Interviewer: The target is an AraC-type arabinose-binding/dimerisation domain-containing protein from a Betaproteobacteria bacterium.

Target sequence: MGMEKTQNPLDKFKHSLDQQGFISPMLTTLAPHEKLKRHSSHQEICGVVLDGELKLVTEAQNTTYTKHDIFFIDGSGSFEIHCGSNGAQYLFSFKNSPAKAC

Starting nanobody, numbered sequentially: QVQLVESGGGLVQAGGSLRLSCAASGIRIRSFDMAWYRQDPGKQRALVARITTDGSTNYDDSVKGRFTISRDNAKNTVHLQMNSLKPEDTAVYYCNARHTLLGLDYWGQGTQVTVSS

The predicted pose of the binder on its target:
Amino acid sequence: MGMEKTQNPLDKFKHSLDQQGFISPMLTTLAPHEKLKRHSSHQEICGVVLDGELKLVTEAQNTTYTKHDIFFIDGSGSFEIHCGSNGAQYLFSFKNSPAKAC
Amino acid sequence: QVQLVESGGGLVQAGGSLRLSCAASGIRIRSFDMAWYRQDPGKQRALVARITTDGSTNYDDSVKGRFTISRDNAKNTVHLQMNSLKPEDTAVYYCNARHTLLGLDYWGQGTQVTVSS
């Protein structure tokens, strides 16, 4: 709930990142209190929150991100995304080698 | 609903100082590159100073060493400290917020800076 309309943000995200080598951009919606655990093996990840709140937990950080915040995962291992009480919606893309910034 | 409101402009003698402020609402600036632009009559807006999300700064050559851009993400404000002002600095100054990944681009209404001889 609360993550309904985001006008063509995936297209803008894709355009912003194409020249930096990021691929497979996707839109993800999380239900309230949903948790994801993933392993990132030598893939850098860039994301941006469109709505709601999520907490990114890695070896290097335990940081909460809200609307418009950019987050970065450096591909050094496991990470978790924990969604808050109102759910979250975010964009997400991958790169196989280091990038300077999102 | 997004609003950038500039303040702190005015009339000042050459050699004096002003501190411009930009208060943002409807966004949290921590994920935006923030900038100050100036506009002279009949010309397009020109970049004066920029501060990225990571705190890196970039200045037009004409203001280096005299102007300092800063951001306070907790207060949701951006500032331009303008020292050693010259008559040539006279212009309307605009605050800008840009989200490079989402293509969002917001502008304030501007604040007049007038530097007299």

Designer: All structures and binding effects here are computed rather than measured, so they may be mistaken.

Interviewer: The first round is R28→D, in the binder's CDR1 loop, where the arginine only grazes target T66. Does it sacrifice predicted binding strength?

Designer: Yes, and the variant has no reliable bound position. An aspartate may be repelled by the target's nearby D69.

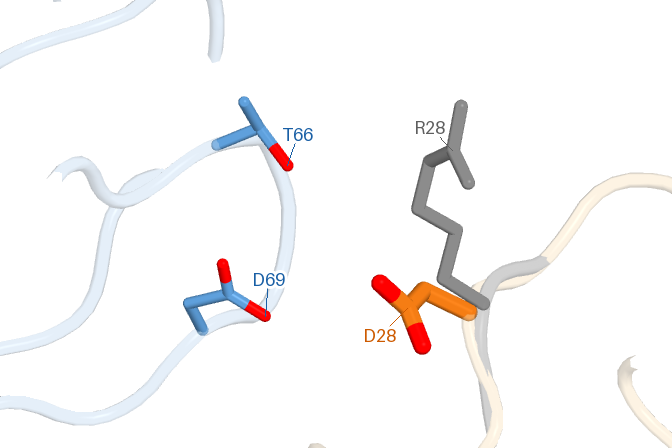
R28→D overlaid on the baseline pose, with the old side chain gray, the new one orange, and target T66 and D69 blue. The close-ups each come from a single predicted structure, whose polar contacts are dashed; the text follows the consensus of the predictions, so the two can differ.

Interviewer: Binder S31 lies against target H68 and hydrogen-bonds to the D69 side chain and the backbone of both. Is S31→T predicted to bind more strongly than the baseline, or more weakly?

Designer: More weakly, with uncertain placement. Threonine keeps the hydroxyl, but its extra methyl may not fit so close to the target's backbone.

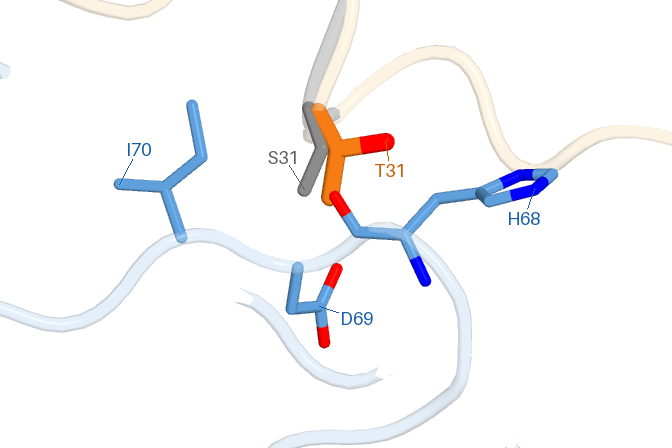
S31→T on the baseline pose, beside target H68, D69 and I70.

Interviewer: Binder F32 also rests on target H68. What is the expected affinity change for F32→I?

Designer: A decrease. The new contacts are unclear, but branched isoleucine probably covers the histidine less well than a flat ring does.

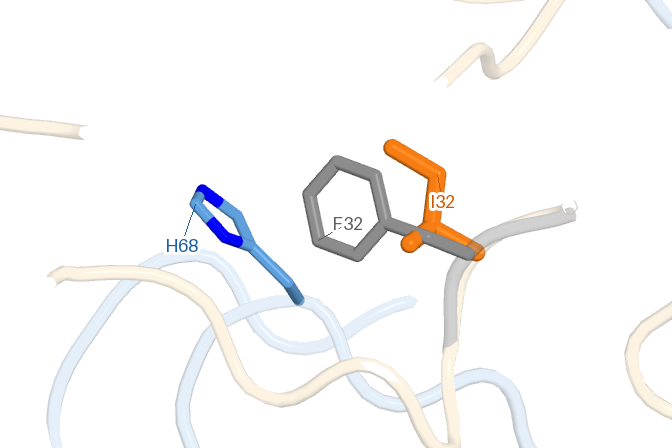
F32→I on the baseline pose, beside target H68.

Interviewer: S31→E/F32→N changes both of those neighbors of target H68. Gain, loss or no change in predicted binding?

Designer: Loss, with no dependable pose. Glutamate could repel target D69, and asparagine gives up the aromatic surface, but the two effects cannot be separated.

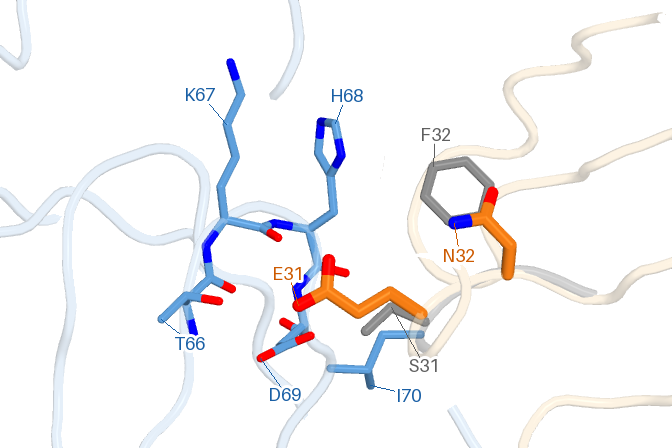
S31→E/F32→N on the baseline pose, with target residues T66 through I70.

Interviewer: Binder R30 hydrogen-bonds to target T66 and forms a salt bridge with D69. H99, in CDR3, touches target H68 and I70 and bonds to the H68 backbone. Suppose R30→N/H99→N were introduced. What would happen to binding?

Designer: It is predicted to weaken, and the placement becomes doubtful. Asparagine offers neither arginine's charge nor histidine's ring, so either mutation could be responsible.

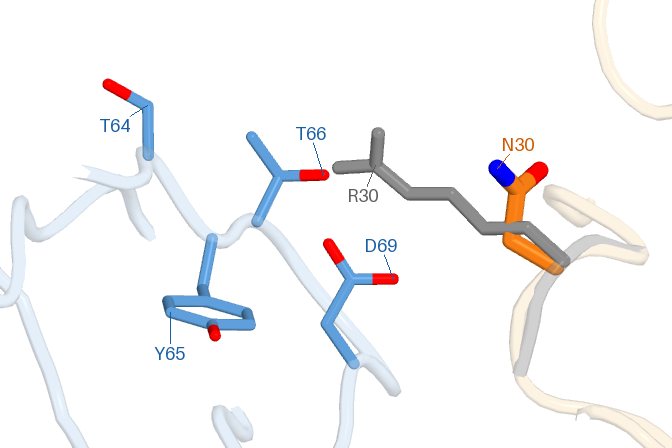
R30→N from this pair, on the baseline pose near target T64, Y65, T66 and D69.

Interviewer: T100, in CDR3, hydrogen-bonds through its backbone to S16 on a target helix. Is modelled binding gained or reduced with T100→K?

Designer: Gained, and K100 joins the baseline. The backbone bond survives, and the lysine now lies against I70 on a target strand. Its long hydrocarbon stem probably reaches a nonpolar surface that threonine cannot.

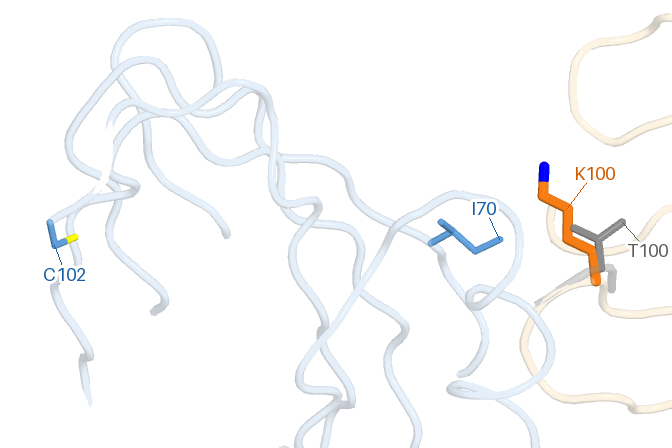
T100→K with target I70 and C102.

Interviewer: Y106, also in CDR3, has no lasting contact with the target. Does Y106→W cost binding strength?

Designer: Yes, the predicted cost is large, and no clear pose emerges. The contacts don't explain this result.

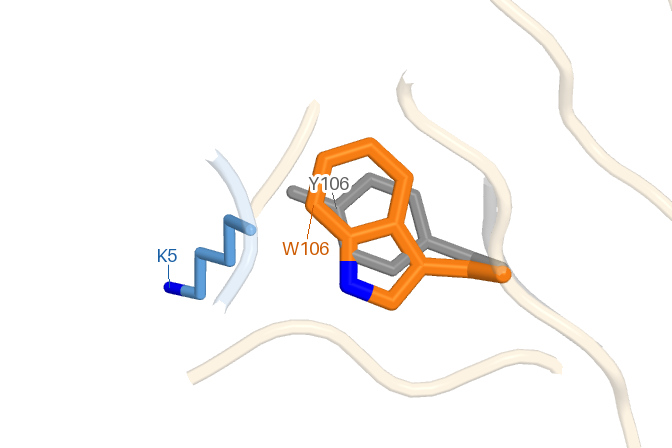
Y106→W on the baseline pose, near target K5.

Interviewer: F32→Q/H99→V replaces the binder's ring on target H68 and the histidine that touches I70 and bonds to the H68 backbone. A stronger binder than the baseline, or a weaker one?

Designer: A far weaker one, by prediction, with no trustworthy placement. Both rings go, and valine's side chain cannot hydrogen-bond, so each mutation may contribute.

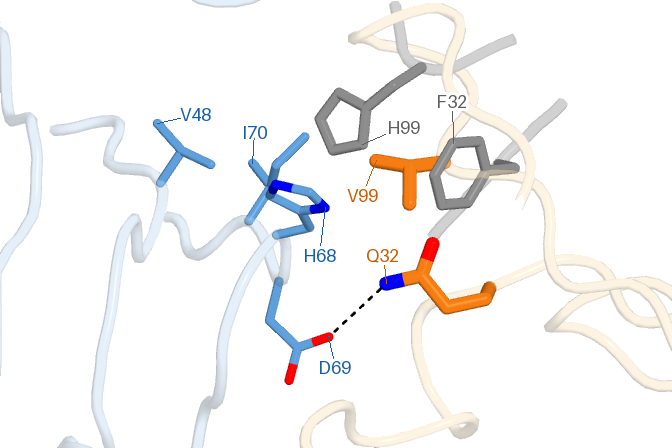
F32→Q/H99→V with target V48, H68, D69 and I70.

Interviewer: Binder S31 and L104 both touch target H68, and the serine also bonds to its backbone and to D69. What affinity change is expected for S31→R/L104→W?

Designer: A large decrease. The new contacts are unresolved, though either bulky replacement could crowd the area around H68.

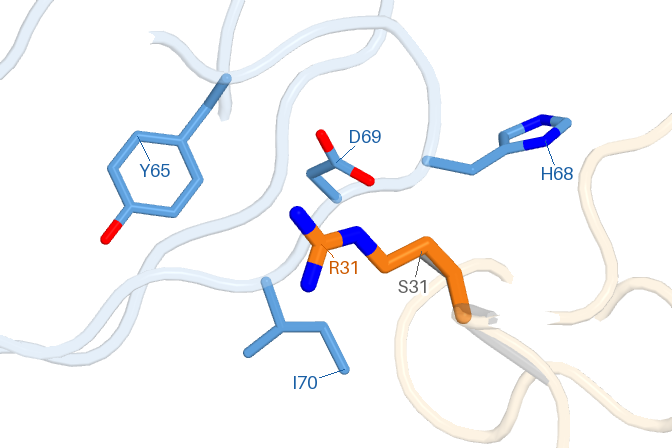
S31→R from this pair, on the baseline pose near target Y65, H68, D69 and I70.

Interviewer: H99→Y alters only the binder histidine that meets target I70 and the H68 backbone. Gain, loss or no change?

Designer: A large predicted loss, without a settled pose. A ring alone seems insufficient: tyrosine is longer and probably cannot put its polar group where the backbone bond needs it.

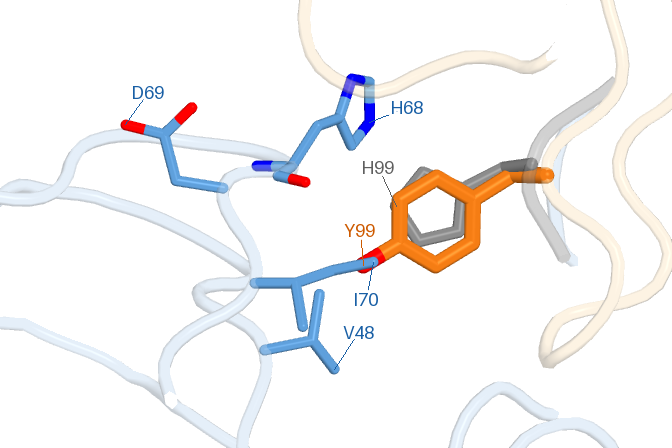
H99→Y on the baseline pose, with target V48, H68, D69 and I70.

Interviewer: In the current baseline, binder R28 hydrogen-bonds to target T66, while L104 leans on H68. Suppose R28→H/L104→D were introduced. How would binding respond?

Designer: It would be expected to weaken sharply, and the bound arrangement is uncertain. Losing arginine's reach or leucine's nonpolar contact might matter, but this pair cannot tell us which.

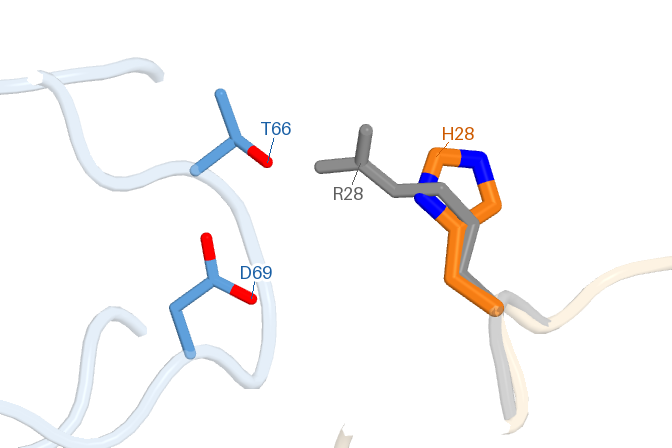
R28→H from this pair, on the baseline pose near target T66 and D69.

Interviewer: Back at binder H99, against target I70 and the H68 backbone, is predicted binding gained or reduced with H99→R?

Designer: Greatly reduced, with no convincing pose. Arginine can donate hydrogen bonds, but it is long and flexible. Together with the other replacements, this suggests the site suits histidine's compact, polar ring.

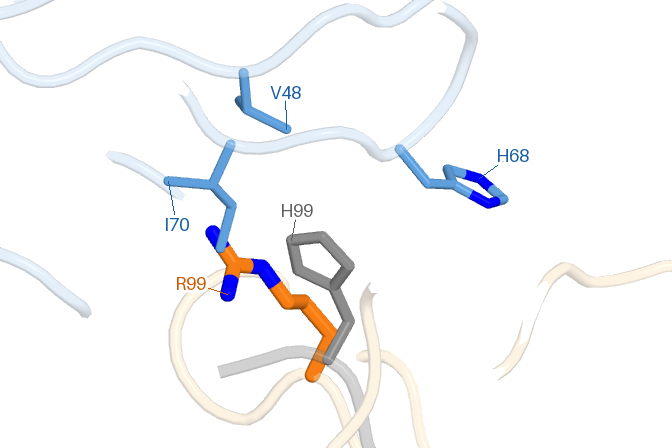
H99→R on the baseline pose, with target V48, H68 and I70.

Interviewer: Does L104→W alone, replacing the binder leucine on target H68, sacrifice binding strength?

Designer: Yes, a great deal in the prediction, even with S31 intact. Its contacts can't be assigned reliably, but tryptophan may be too bulky here.

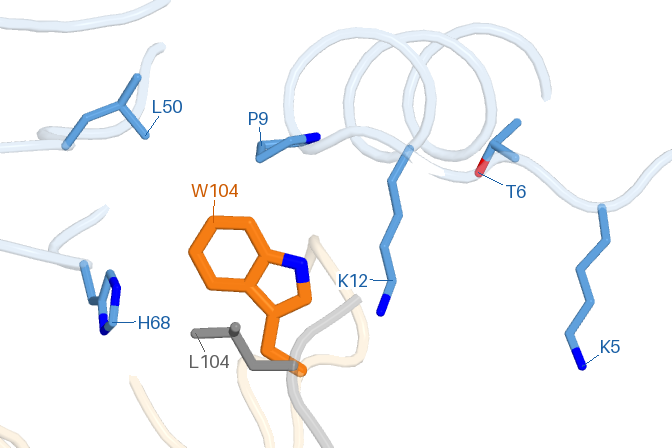
L104→W with target K5, T6, P9, K12, L50 and H68.

Interviewer: L104→Q/Y106→W replaces that same leucine and the tyrosine that lacks a steady partner. Stronger than the baseline, or weaker?

Designer: Much weaker, as modelled, and the placement is again unclear. Neutral, polar glutamine at 104 does not offset the loss seen with Y106→W alone.

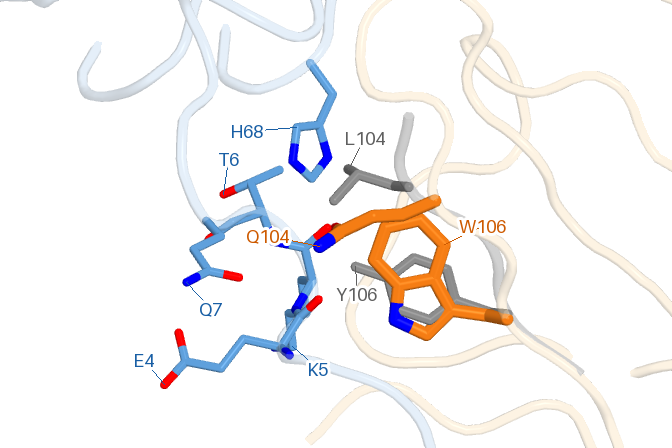
L104→Q/Y106→W on the baseline pose, near target E4, K5, T6, Q7 and H68.

Interviewer: L104→D/Y106→W again replaces the leucine on target H68 and the unengaged tyrosine. What is the expected affinity change?

Designer: An increase, so both mutations enter the baseline. D104 forms a salt bridge with K12 on a target helix, and W106 settles against H68. Elsewhere, binder R28 gains a salt bridge with D69. S31 trades its H68 packing and D69 bond for packing and a backbone bond at I70, and K100 loses its bond to S16.

Since glutamate fares badly alongside the same tryptophan, the negative charge probably matters. Yet L104→D with R28→H also fares badly, as does Y106→W alone. Plausibly the two depend on each other, with tryptophan taking over the leucine's place on H68 while aspartate engages the lysine.

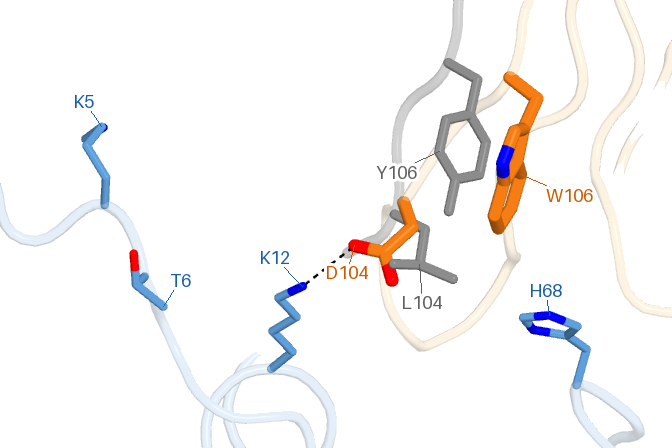
L104→D/Y106→W with target K5, T6, K12 and H68.

Interviewer: Binder R28 now has both a hydrogen bond to target T66 and that salt bridge with D69. Gain, loss or no change from R28→H?

Designer: A predicted gain, and it is kept. H28 hydrogen-bonds to D69 and nestles against it. With binder R30 already supplying a positive charge there, a close-fitting ring may serve better than another arginine. The earlier loss with R28→H/L104→D may therefore reflect its partner mutation or the different surroundings.

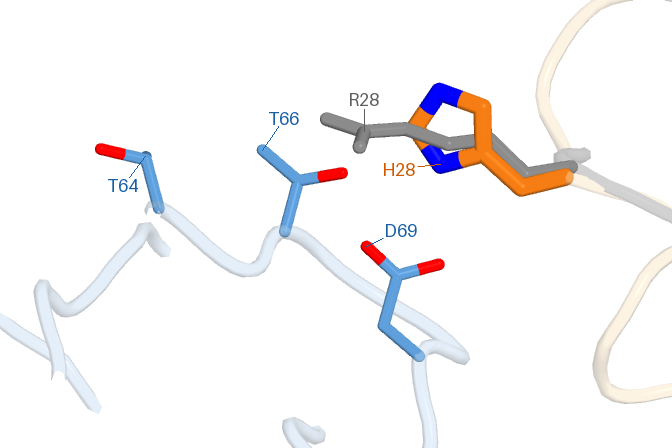
R28→H with target T64, T66 and D69.

Interviewer: Which design comes out best overall?

Designer: The one carrying R28→H/T100→K/L104→D/Y106→W. It is predicted to bind far better than the start, with a confidently modelled interface.

Its sequence: QVQLVESGGGLVQAGGSLRLSCAASGIHIRSFDMAWYRQDPGKQRALVARITTDGSTNYDDSVKGRFTISRDNAKNTVHLQMNSLKPEDTAVYYCNARHKLLGDDWWGQGTQVTVSS

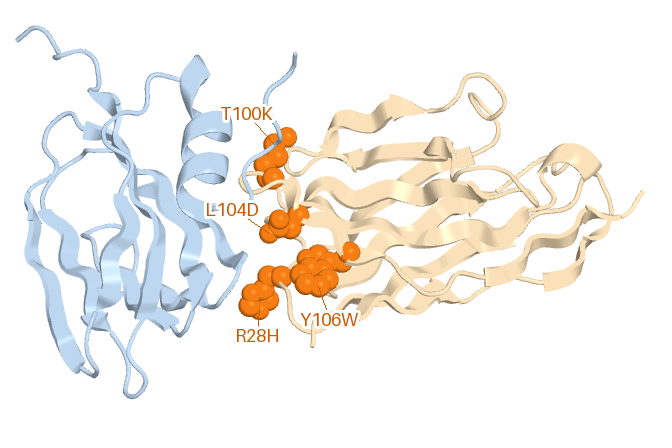
The whole final complex, with the target pale blue, the binder pale orange and the side chains that differ from the start as orange spheres.

Interviewer: What does this target want from a binder?

Designer: The predictions favor a close fit along the target strand from H68 to I70. Binder I27, F32 and H99 surround H68, while small S31 and compact H99 hydrogen-bond to the strand's backbone. Acidic D69 suits a positive side chain at binder position 30 and a hydrogen-bonding ring at 28.

Next to that strand, they favor nonpolar cover: K100 on target I70, L101 across F13, V48 and I70, and L102 on F13, although those two leucines are never varied. Target K12 suits an aspartate at 104, which is favored only alongside W106. That tryptophan's contact with H68 does not persist in the final model, so its role remains uncertain.

They disfavor an acid at binder position 28, larger residues at 31, losing the ring at 32, replacing H99, and tryptophan at 104. They also favor judging mutations in context, because one that belongs to a losing variant can belong to a winning one once its neighbors change.